# Mutating a minibinder against a ClbS/DfsB family protein

The target is a ClbS/DfsB family four-helix bundle protein from Candidatus Saccharibacteria.

Target sequence: MPIPAHKSALQHAIRHECAALWPLLEAAAPWADELVLPGQIKGTMMNPHQLASYLLGWATTVLEWGSEYHQTHMVPTIITTGYGAVAQKFYMQYADIAYGAVLTKLDEAVAAIDQLIEQTSEDDLYRVVWYRTKTSGREYTMARIIELNTVAPLRNAHGRLRKAMEEREDEHATKRSFA

Starting binder sequence: MKKFSPREQEEAILKILRKAAEQGFTPRQLVQLYNYLRENPEALIEIFLEDQDDDDYIFGYRN

Co-folded model of the target and the binder:
């Protein structure tokens, strides 16, 4: 999937996806610890509280990488592990924080990422390679990494949450029709 | 149908935990991850297989 072509387009894409997701996150509040949806790895499950924690964890990680870059003028060290394990870390990190507070923190983190993008030049966002995969040699710029940790996961979360709510509604409708 | 033997399960968990420790998981987070993986063998298999390809695993979205 192509990333937004320039800095302001990236900022707009993040706002757009966040705005699209937010009503579903709010609607999920009564069932934030109970509604079951597919997790970040095939064969795993999560709830809306965990989904929000996952999004917050990655948004926070992007902010840490961006801060390191600006503080040191060096590309941050990105160490790979499976994001299934990282998802469990993020779920546990915010498990004792109320869902509404997680949403508030997520909103603040997204706003901080907007400011991170604002203070970063077009060249730094789109021309500096931050990570190269060992196997395929695929290169990731700062903008691509921001997109993969904001735009894409926000859009994916919207689709997952919408589908889970539709499936719950369909199951309810099916039970009514057999009554 | 693929399942880990008890030995394969322990080896997979340790490999996952070693990599997580390198990424700065705290001791509490490592214990929690260990317990999760032991209690969820289907998830363990999928997370272990994820470690075979480093292209997609550090980001908030996977295709």
């Amino acid at each position: 999937m192509p990333i937004p072509a320039h800095k302001s387009a990236l900022q707009h894409a993040i706002r757009h996806e966040c705005a699209a997701l937010w009503p579903l996150l709010e609607a999920a509040a009564p069932w934030a610890d109970e509604l079951v949806l597919p997790g970040q790895i095939k064969g795993t499950m999560m709830n809306p509280h965990q989904l929000a924690s996952y999004l917050l964890g990655w948004a926070t990680t992007v902010l840490e990488w961006g801060s390191e870059y600006h503080q040191t003028h060096m590309v941050p060290t990105i160490i790979t592990t499976g994001y299934g394990a990282v998802a469990q870390k993020f779920y546990m990190q915010y498990a004792d924080i109320a869902y509404g507070a997680v949403l508030t923190k997520l909103d603040e983190a997204v706003a901080a990422i907007d400011q991170l993008i604002e203070q970063t030049s077009e060249d730094d966002l789109y021309r500096v390679v931050w990570y190269r995969t060992k196997t395929s040699g695929r290169e990731y710029t700062m903008a691509r990494i921001i997109e993969l940790n904001t735009v894409a996961p926000l859009r994916n979360a919207h689709g997952r949450l919408r589908k889970a709510m539709e499936e719950r509604e369909d199951e309810h409708a099916t039970k009514r029709s057999f009554a | 149908m693929k399942k880990f033997s008890p030995r394969e399960q322990e080896e997979a968990i340790l490999k996952i935990l070693r990599k997580a420790a390198e990424q700065g998981f705290t001791p509490r987070q490592l214990v929690q991850l260990y317990n999760y993986l032991r209690e969820n063998p289907e998830a363990l298999i999928e997370i272990f297989l994820e470690d075979q390809d480093d292209d997609d695993y550090i980001f908030g979205y996977r295709n």

All structures and binding outcomes here come from computation, and none has been measured.

1. Q: Binder Gln32 rests against target Met92, and binder Asp55 hydrogen-bonds to target Thr133, Ser136 and Tyr140. How does Q32T/D55Y stack up against the starting design on predicted binding?
A: Behind it. The mutant cannot be placed reliably on the target, so its contacts are unknown. A bulky tyrosine may suit the threonine and serine hydroxyls less well than a compact carboxylate, though the shorter Thr32 could also contribute.

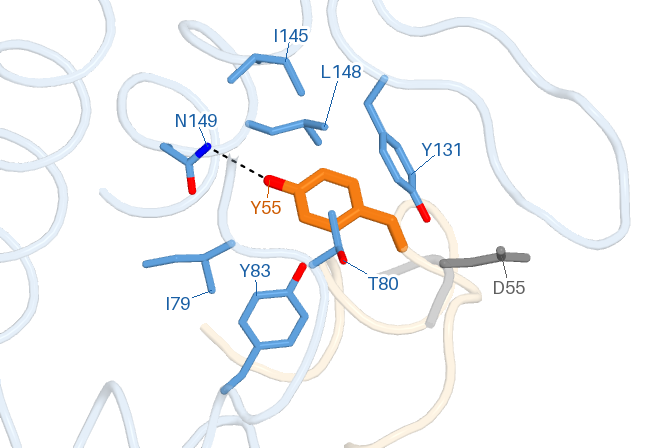
D55Y is shown with the old side chain in gray, the new one in orange and target residues, including Tyr83, Tyr131 and Leu148, in blue. Each close-up shows one of several predicted models, with close polar atoms joined by dashes; the discussion ignores those that don't recur across predictions.

2. Q: Binder Phe25, in a loop, lies against target Ala85 and Lys89, while binder Arg62 touches target Tyr83. Is F25H/R62M predicted to be beneficial, detrimental or neutral?
A: Detrimental. No dependable pose emerges. Histidine is more polar than phenylalanine and may cover the nonpolar parts of Ala85 and Lys89 poorly, but its effect cannot be separated from that of R62M.

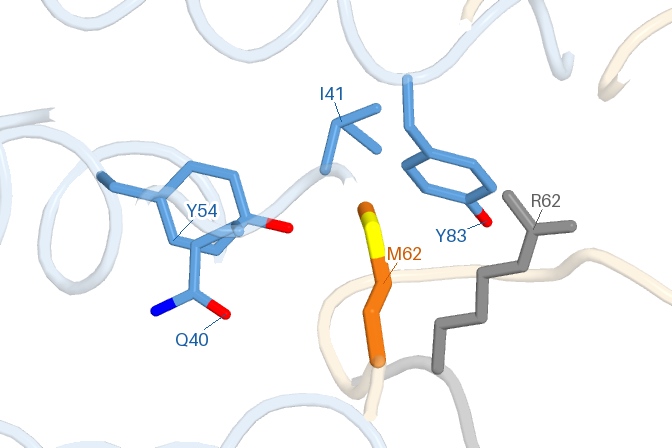
R62M is shown with target Gln40, Ile41, Tyr54 and Tyr83.

3. Q: F25L/Y57W replaces the same binder Phe25 along with Tyr57, which touches target Gly82 and pairs its backbone with target Tyr83. Is the mutant likely to gain or lose affinity?
A: It is predicted to lose affinity. Its placement is uncertain. Leucine stays nonpolar but lacks a flat ring, and tryptophan may be too large beside the target backbone; either could be responsible.

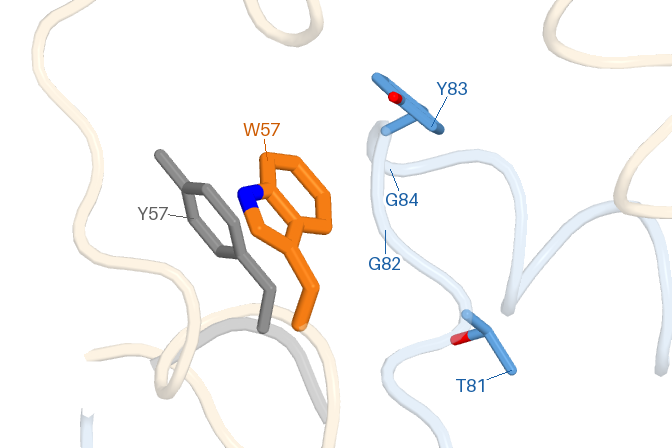
Y57W is shown with target Thr81, Gly82, Tyr83 and Gly84.

4. Q: Binder Lys19, in helix 1, only grazes target Thr80 and Thr81, and binder Arg28, in helix 2, just reaches target Asp96. In short, what is the expected effect of K19I/R28A?
A: It is expected to diminish binding. There is no trustworthy pose, and such faint original contacts do not explain the loss.

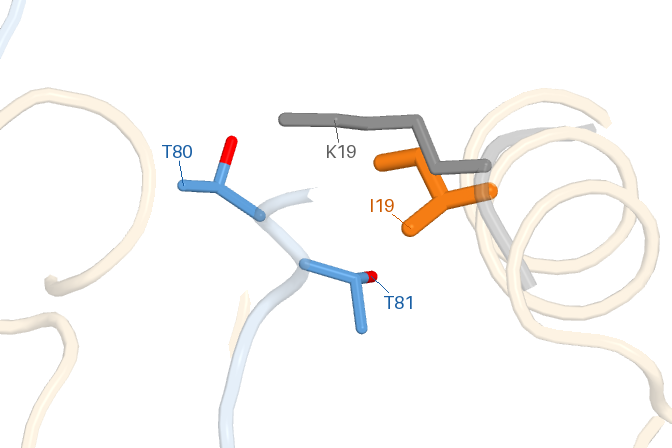
K19I is overlaid on the earlier design's pose beside target Thr80 and Thr81.

5. Q: In binder helix 3, Glu46 and Glu50 both touch target Ile41, and Glu50 hydrogen-bonds to the backbone of target Tyr83 and Gly84. How does E46I/E50K compare with the best design so far?
A: It falls behind in predicted binding, with its position on the target unresolved. Lysine cannot accept hydrogen bonds from backbone amides as glutamate can, which is a plausible cause, although E50K is not tested alone.

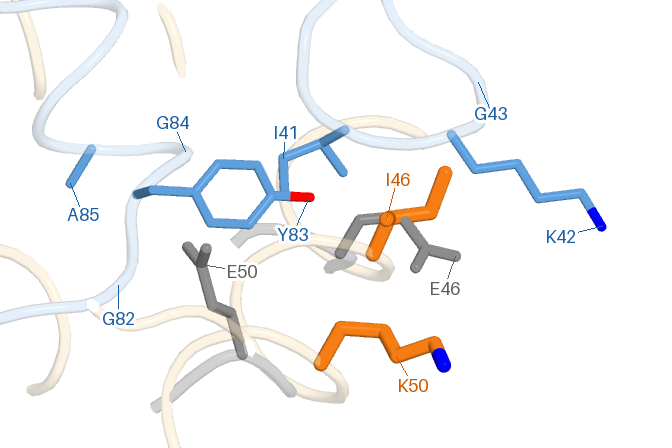
E46I/E50K is shown with target Ile41 to Gly43 and Gly82 to Ala85.

6. Q: Binder Tyr36 leans on target Gln88, and the backbone of binder Gly60 hydrogen-bonds to target Tyr54, Leu148 and Asn149. Which label fits Y36D/G60L: beneficial, detrimental or neutral?
A: Detrimental, by prediction, so the starting design remains the best design so far. The modelled complex is too uncertain to read. Leucine may crowd a spot where glycine lets the backbone approach closely, while aspartate gives up a ring's packing surface.

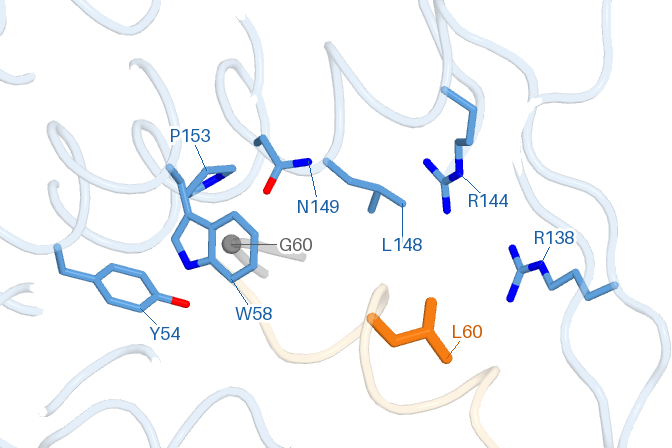
G60L is overlaid on the earlier design's pose among target residues including Tyr54, Leu148 and Asn149.

7. Q: Y36F/D56E removes the hydroxyl from binder Tyr36, next to target Gln88, and lengthens binder Asp56, which has no stable target contact. Is affinity likely to rise or fall?
A: It is predicted to rise greatly, and this mutant becomes the best design so far. Phe36 touches target Thr44 as well as Gln88, and Glu56 brushes target Tyr83. The backbones of binder Asp54 and Ile58 gain hydrogen bonds to target Thr135 and Thr80, respectively. The less polar ring may sit more comfortably, and glutamate may favor the shape of helix 4, but the credit belongs to the pair.

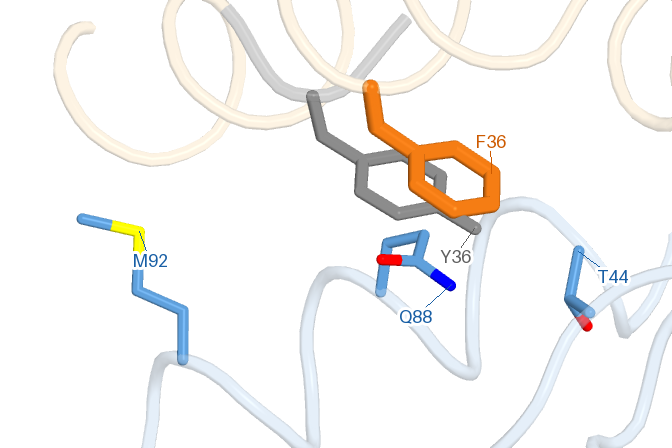
Y36F is shown with target Thr44, Gln88 and Met92.

8. Q: In binder helix 4, Ile58 contacts target Thr80 and Tyr131, while Tyr61 touches target Ala152 and Asn156 and shares a backbone hydrogen bond with target Leu148. What is the expected effect of I58F/Y61R?
A: It is expected to enhance binding, and both mutations are carried forward. Phe58 settles among target Ile78, Thr80, Tyr131, Tyr140, Ile145 and Leu148, much of which binder Phe59 covers in the starting design. Arg61 finds no lasting partner here, while binder Lys19 gains hydrogen bonds to target Thr80. A ring fitting this largely hydrophobic pocket is the likely reason, though neither mutation is isolated.

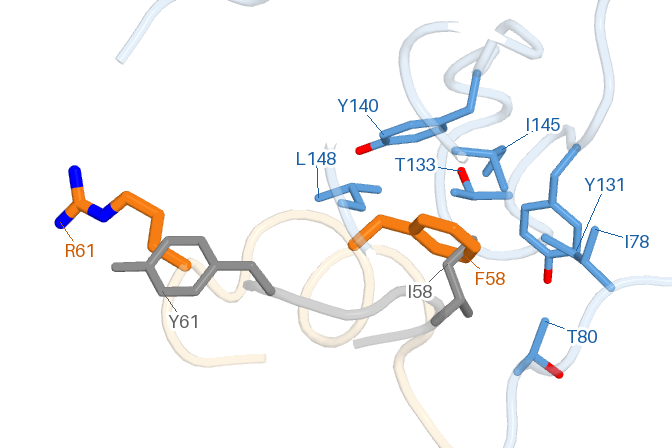
I58F/Y61R is shown, binders superimposed, with target residues including Ile78, Tyr131, Tyr140 and Leu148.

9. Q: Binder Gln23, in helix 1, hydrogen-bonds to the backbone and side chains of target Thr80 and Thr81, and binder Leu33 touches target Ala85. How does Q23M/L33I stack up against the best design so far?
A: Far behind it in predicted binding. No convincing pose is found. Methionine cannot reproduce the amide's hydrogen bonds, which probably matters, and beta-branched isoleucine may also sit poorly in helix 2.

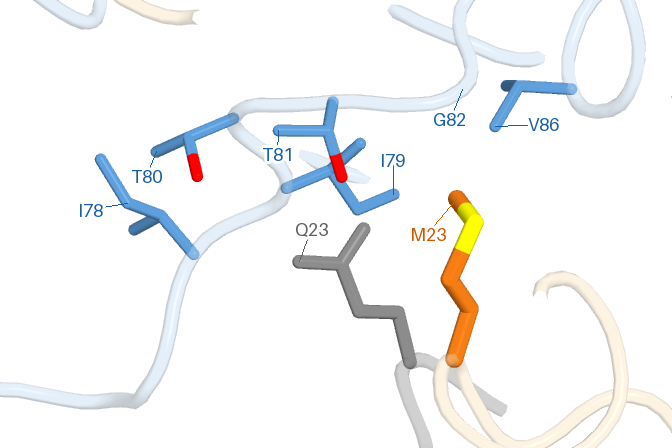
Q23M is shown with target Ile78 to Gly82 and Val86.

10. Q: Binder Phe36 lies against target Thr44 and Gln88, and binder Phe58 fills the hydrophobic pocket. Is F36I/F58N beneficial, detrimental or neutral?
A: It is predicted to be strongly detrimental. Ile36 touches target Ile41 and Gln88, but Asn58 makes no consistent contact. A small polar side chain presumably leaves the pocket unfilled, and losing the ring at position 36 may add to the cost.

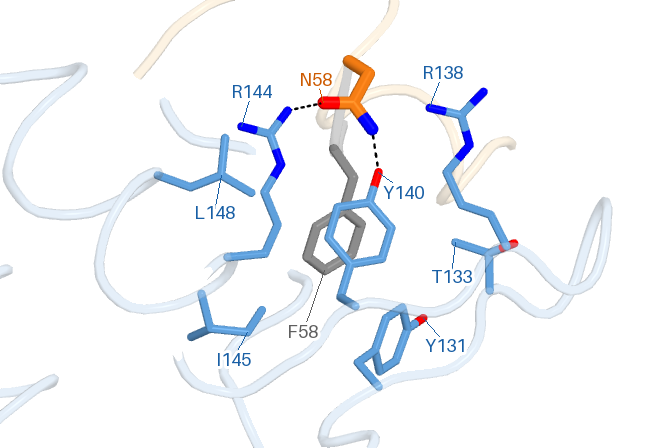
F58N is shown with target residues including Tyr131, Tyr140, Ile145 and Leu148.

11. Q: Binder Glu46 rests on target Ile41, and the backbone of binder Arg62 now hydrogen-bonds to target Asn156. Is E46G/R62D likely to gain or lose affinity?
A: Likely neither; predicted affinity holds, and the mutant is not kept. Gly46 only skims target Ile41, Asp62 skims target Leu148, and binder Asn63 loses its hydrogen bonds to target Tyr54 and Trp58. These contacts seem to contribute little, unless opposing effects cancel.

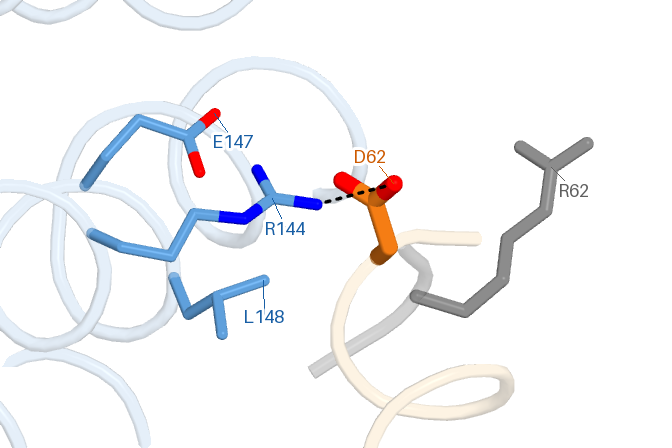
R62D is shown, binders superimposed, with target Arg144, Glu147 and Leu148.

12. Q: E46W/F59L replaces binder Glu46, on target Ile41, and binder Phe59, which now lies against target Arg138. Briefly, what should happen to binding?
A: It is expected to diminish. Trp46 touches target Ile41 and Lys42, and Leu59 meets target Tyr140, but the binder shifts and its Lys19 lets go of target Thr80. The large indole may disturb the fit, though a role for Leu59 cannot be excluded.

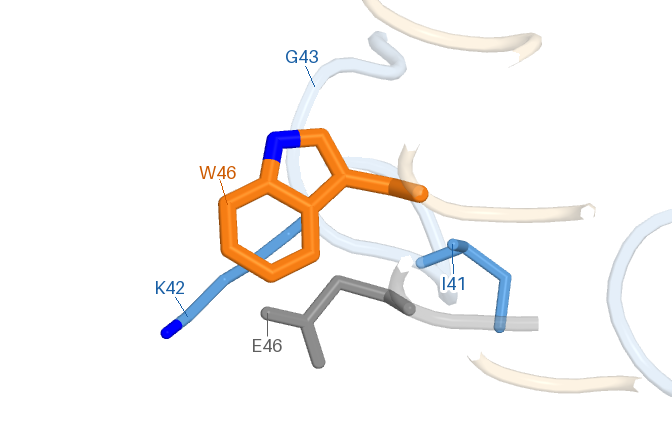
E46W is shown with target Ile41, Lys42 and Gly43.

13. Q: Binder Phe25 covers target Ala85, Val86 and Lys89, and binder Phe58 occupies the pocket. Where does F25Y/F58W stand against the best design so far?
A: Far behind it, as modelled. Tyr25 hydrogen-bonds to the backbone of target Ala85 and Val86, but Trp58 lies outside the pocket, on target Tyr83. The binder moves, again parting its Lys19 from target Thr80. Tryptophan may be too large for the pocket, although the new hydroxyl at position 25 could share the blame.

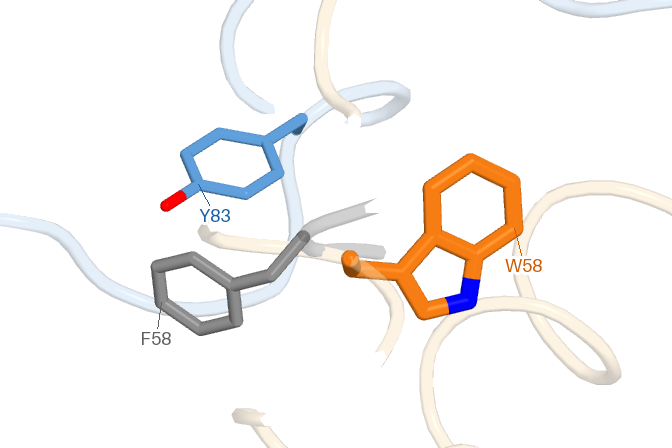
F58W is shown, binders superimposed, with target Tyr83.

14. Q: Q29F/F58M changes binder Gln29, which touches target Lys89, and the pocket-filling binder Phe58. Is it beneficial, detrimental or neutral?
A: Strongly detrimental to predicted binding. Phe29 spreads over target Lys89, Met92 and Gln93, yet the pose changes and Met58 ends up on target Thr81 and Tyr83. Hydrophobicity alone appears insufficient at position 58: asparagine, tryptophan and methionine all miss the pocket, suggesting that phenylalanine's size and shape matter, though each comes with another mutation.

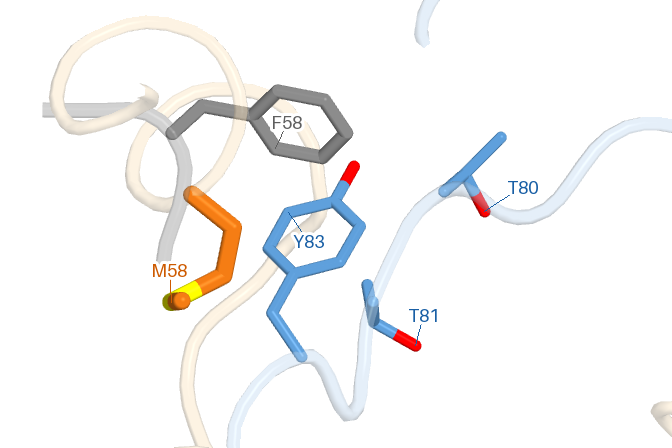
F58M is shown, binders superimposed, with target Thr80, Thr81 and Tyr83.

15. Q: Binder Glu46 touches target Ile41, and binder Phe59 touches target Arg138. Is E46Q/F59M likely to gain or lose affinity?
A: It is predicted to gain affinity and becomes the best design so far. Gln46 stays on Ile41 and adds a hydrogen bond to target Tyr83, while Met59 has no persistent contact. Binder Phe25, Ala43 and Asp53 pick up target Thr81, Ile41 and Thr135, respectively, although some other contacts lapse. The gain may come from a neutral amide supplying a bond not seen with glutamate, glycine or tryptophan here, but Met59 could help indirectly.

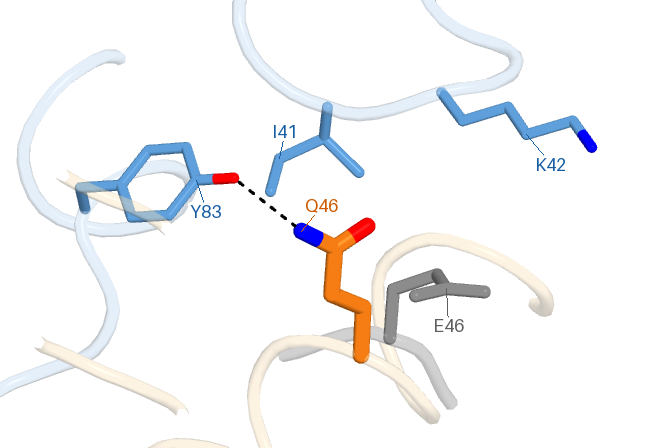
E46Q is shown with target Ile41, Lys42 and Tyr83.

16. Q: Binder Leu33 sits on target Ala85, and binder Asp55 hydrogen-bonds to target Thr133 and Ser136. What is the expected effect of L33F/D55P?
A: It is expected to diminish binding sharply. Phe33 reaches target Gln88 as well as Ala85, but the binder is displaced, with Pro55 against target Thr81 and binder Lys19 detached from target Thr80. Proline lacks the carboxylate and restricts the backbone, which probably releases helix 4 from its polar partners; the bulkier Phe33 may contribute.

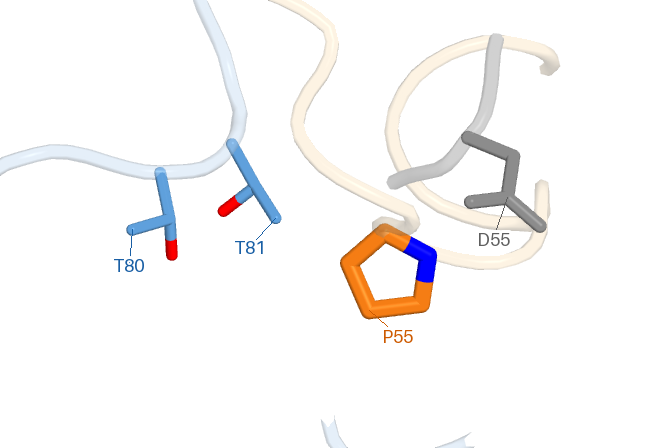
D55P is shown, binders superimposed, with target Thr80 and Thr81.

17. Q: D55P/M59E removes the same hydrogen-bonding binder Asp55 and puts a charge in place of binder Met59, which has no regular target partner. How does it stack up against the best design so far?
A: Far behind it in predicted binding. In a shifted pose, Pro55 meets target Tyr131 and Tyr140, and Glu59 meets target Lys42. Large losses with different accompanying mutations point to D55P as the likely cause, and the earlier tyrosine mutant is also consistent with a need for aspartate's hydrogen bonds.

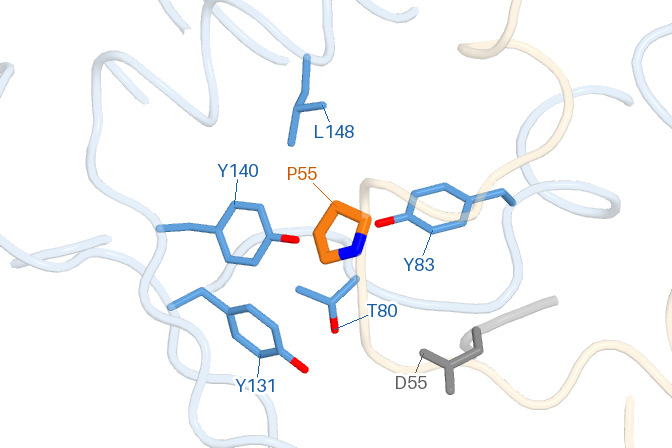
D55P is shown, binders superimposed, with target residues including Tyr83, Tyr131 and Tyr140.

The best design overall is mutant 15, which carries Y36F/E46Q/D56E/I58F/F59M/Y61R. It is predicted to bind far better than the starting design, and its interface is modelled with confidence.

Final binder sequence: MKKFSPREQEEAILKILRKAAEQGFTPRQLVQLYNFLRENPEALIQIFLEDQDDDEYFMGRRN

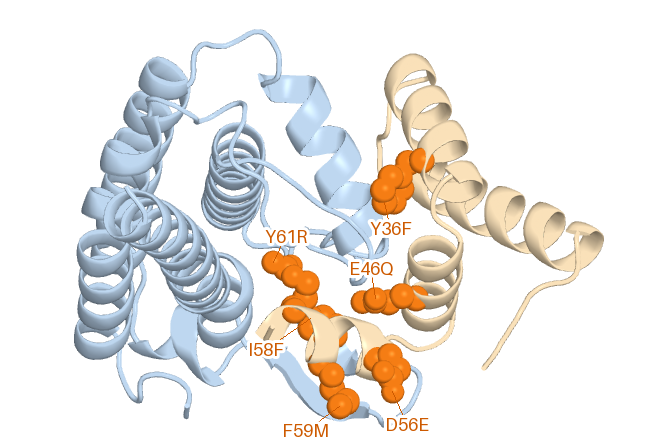
The final complex is shown with the target in pale blue, the binder in pale orange and the side chains that differ from the start as orange spheres.

What does this target want from a binder? Because the mutations come in pairs, preferences at single positions are inferences. The predictions favor phenylalanine at binder position 58, in the pocket formed by target Ile78, Tyr131, Tyr140, Ile145 and Leu148. They also favor plain phenyl rings at binder position 25, against target Ala85, Val86 and Lys89, and at position 36, against target Thr44 and Gln88.

Around these rings, they favor side chains that form specific hydrogen bonds: binder Gln23 to target Thr80 and Thr81, binder Lys19 to target Thr80, binder Asp55 to target Thr133 and Ser136, and binder Gln46 to target Tyr83. Binder Glu50 is worth retaining, as are Glu56 and Arg61, which arrive in favorable pairs; in the final model Arg61 hydrogen-bonds to target Leu148 and Asn149. Binder position 62 appears tolerant once Phe58 is in place, and position 59 then need not be aromatic.

The predictions argue against replacing binder Phe58 with a polar, larger or more flexible side chain, putting proline or tyrosine at 55, removing the amide at 23, or placing tryptophan at 46. Extra local contact, as at binder positions 29 and 33, does not rescue predicted binding when the binder shifts away from its main anchors.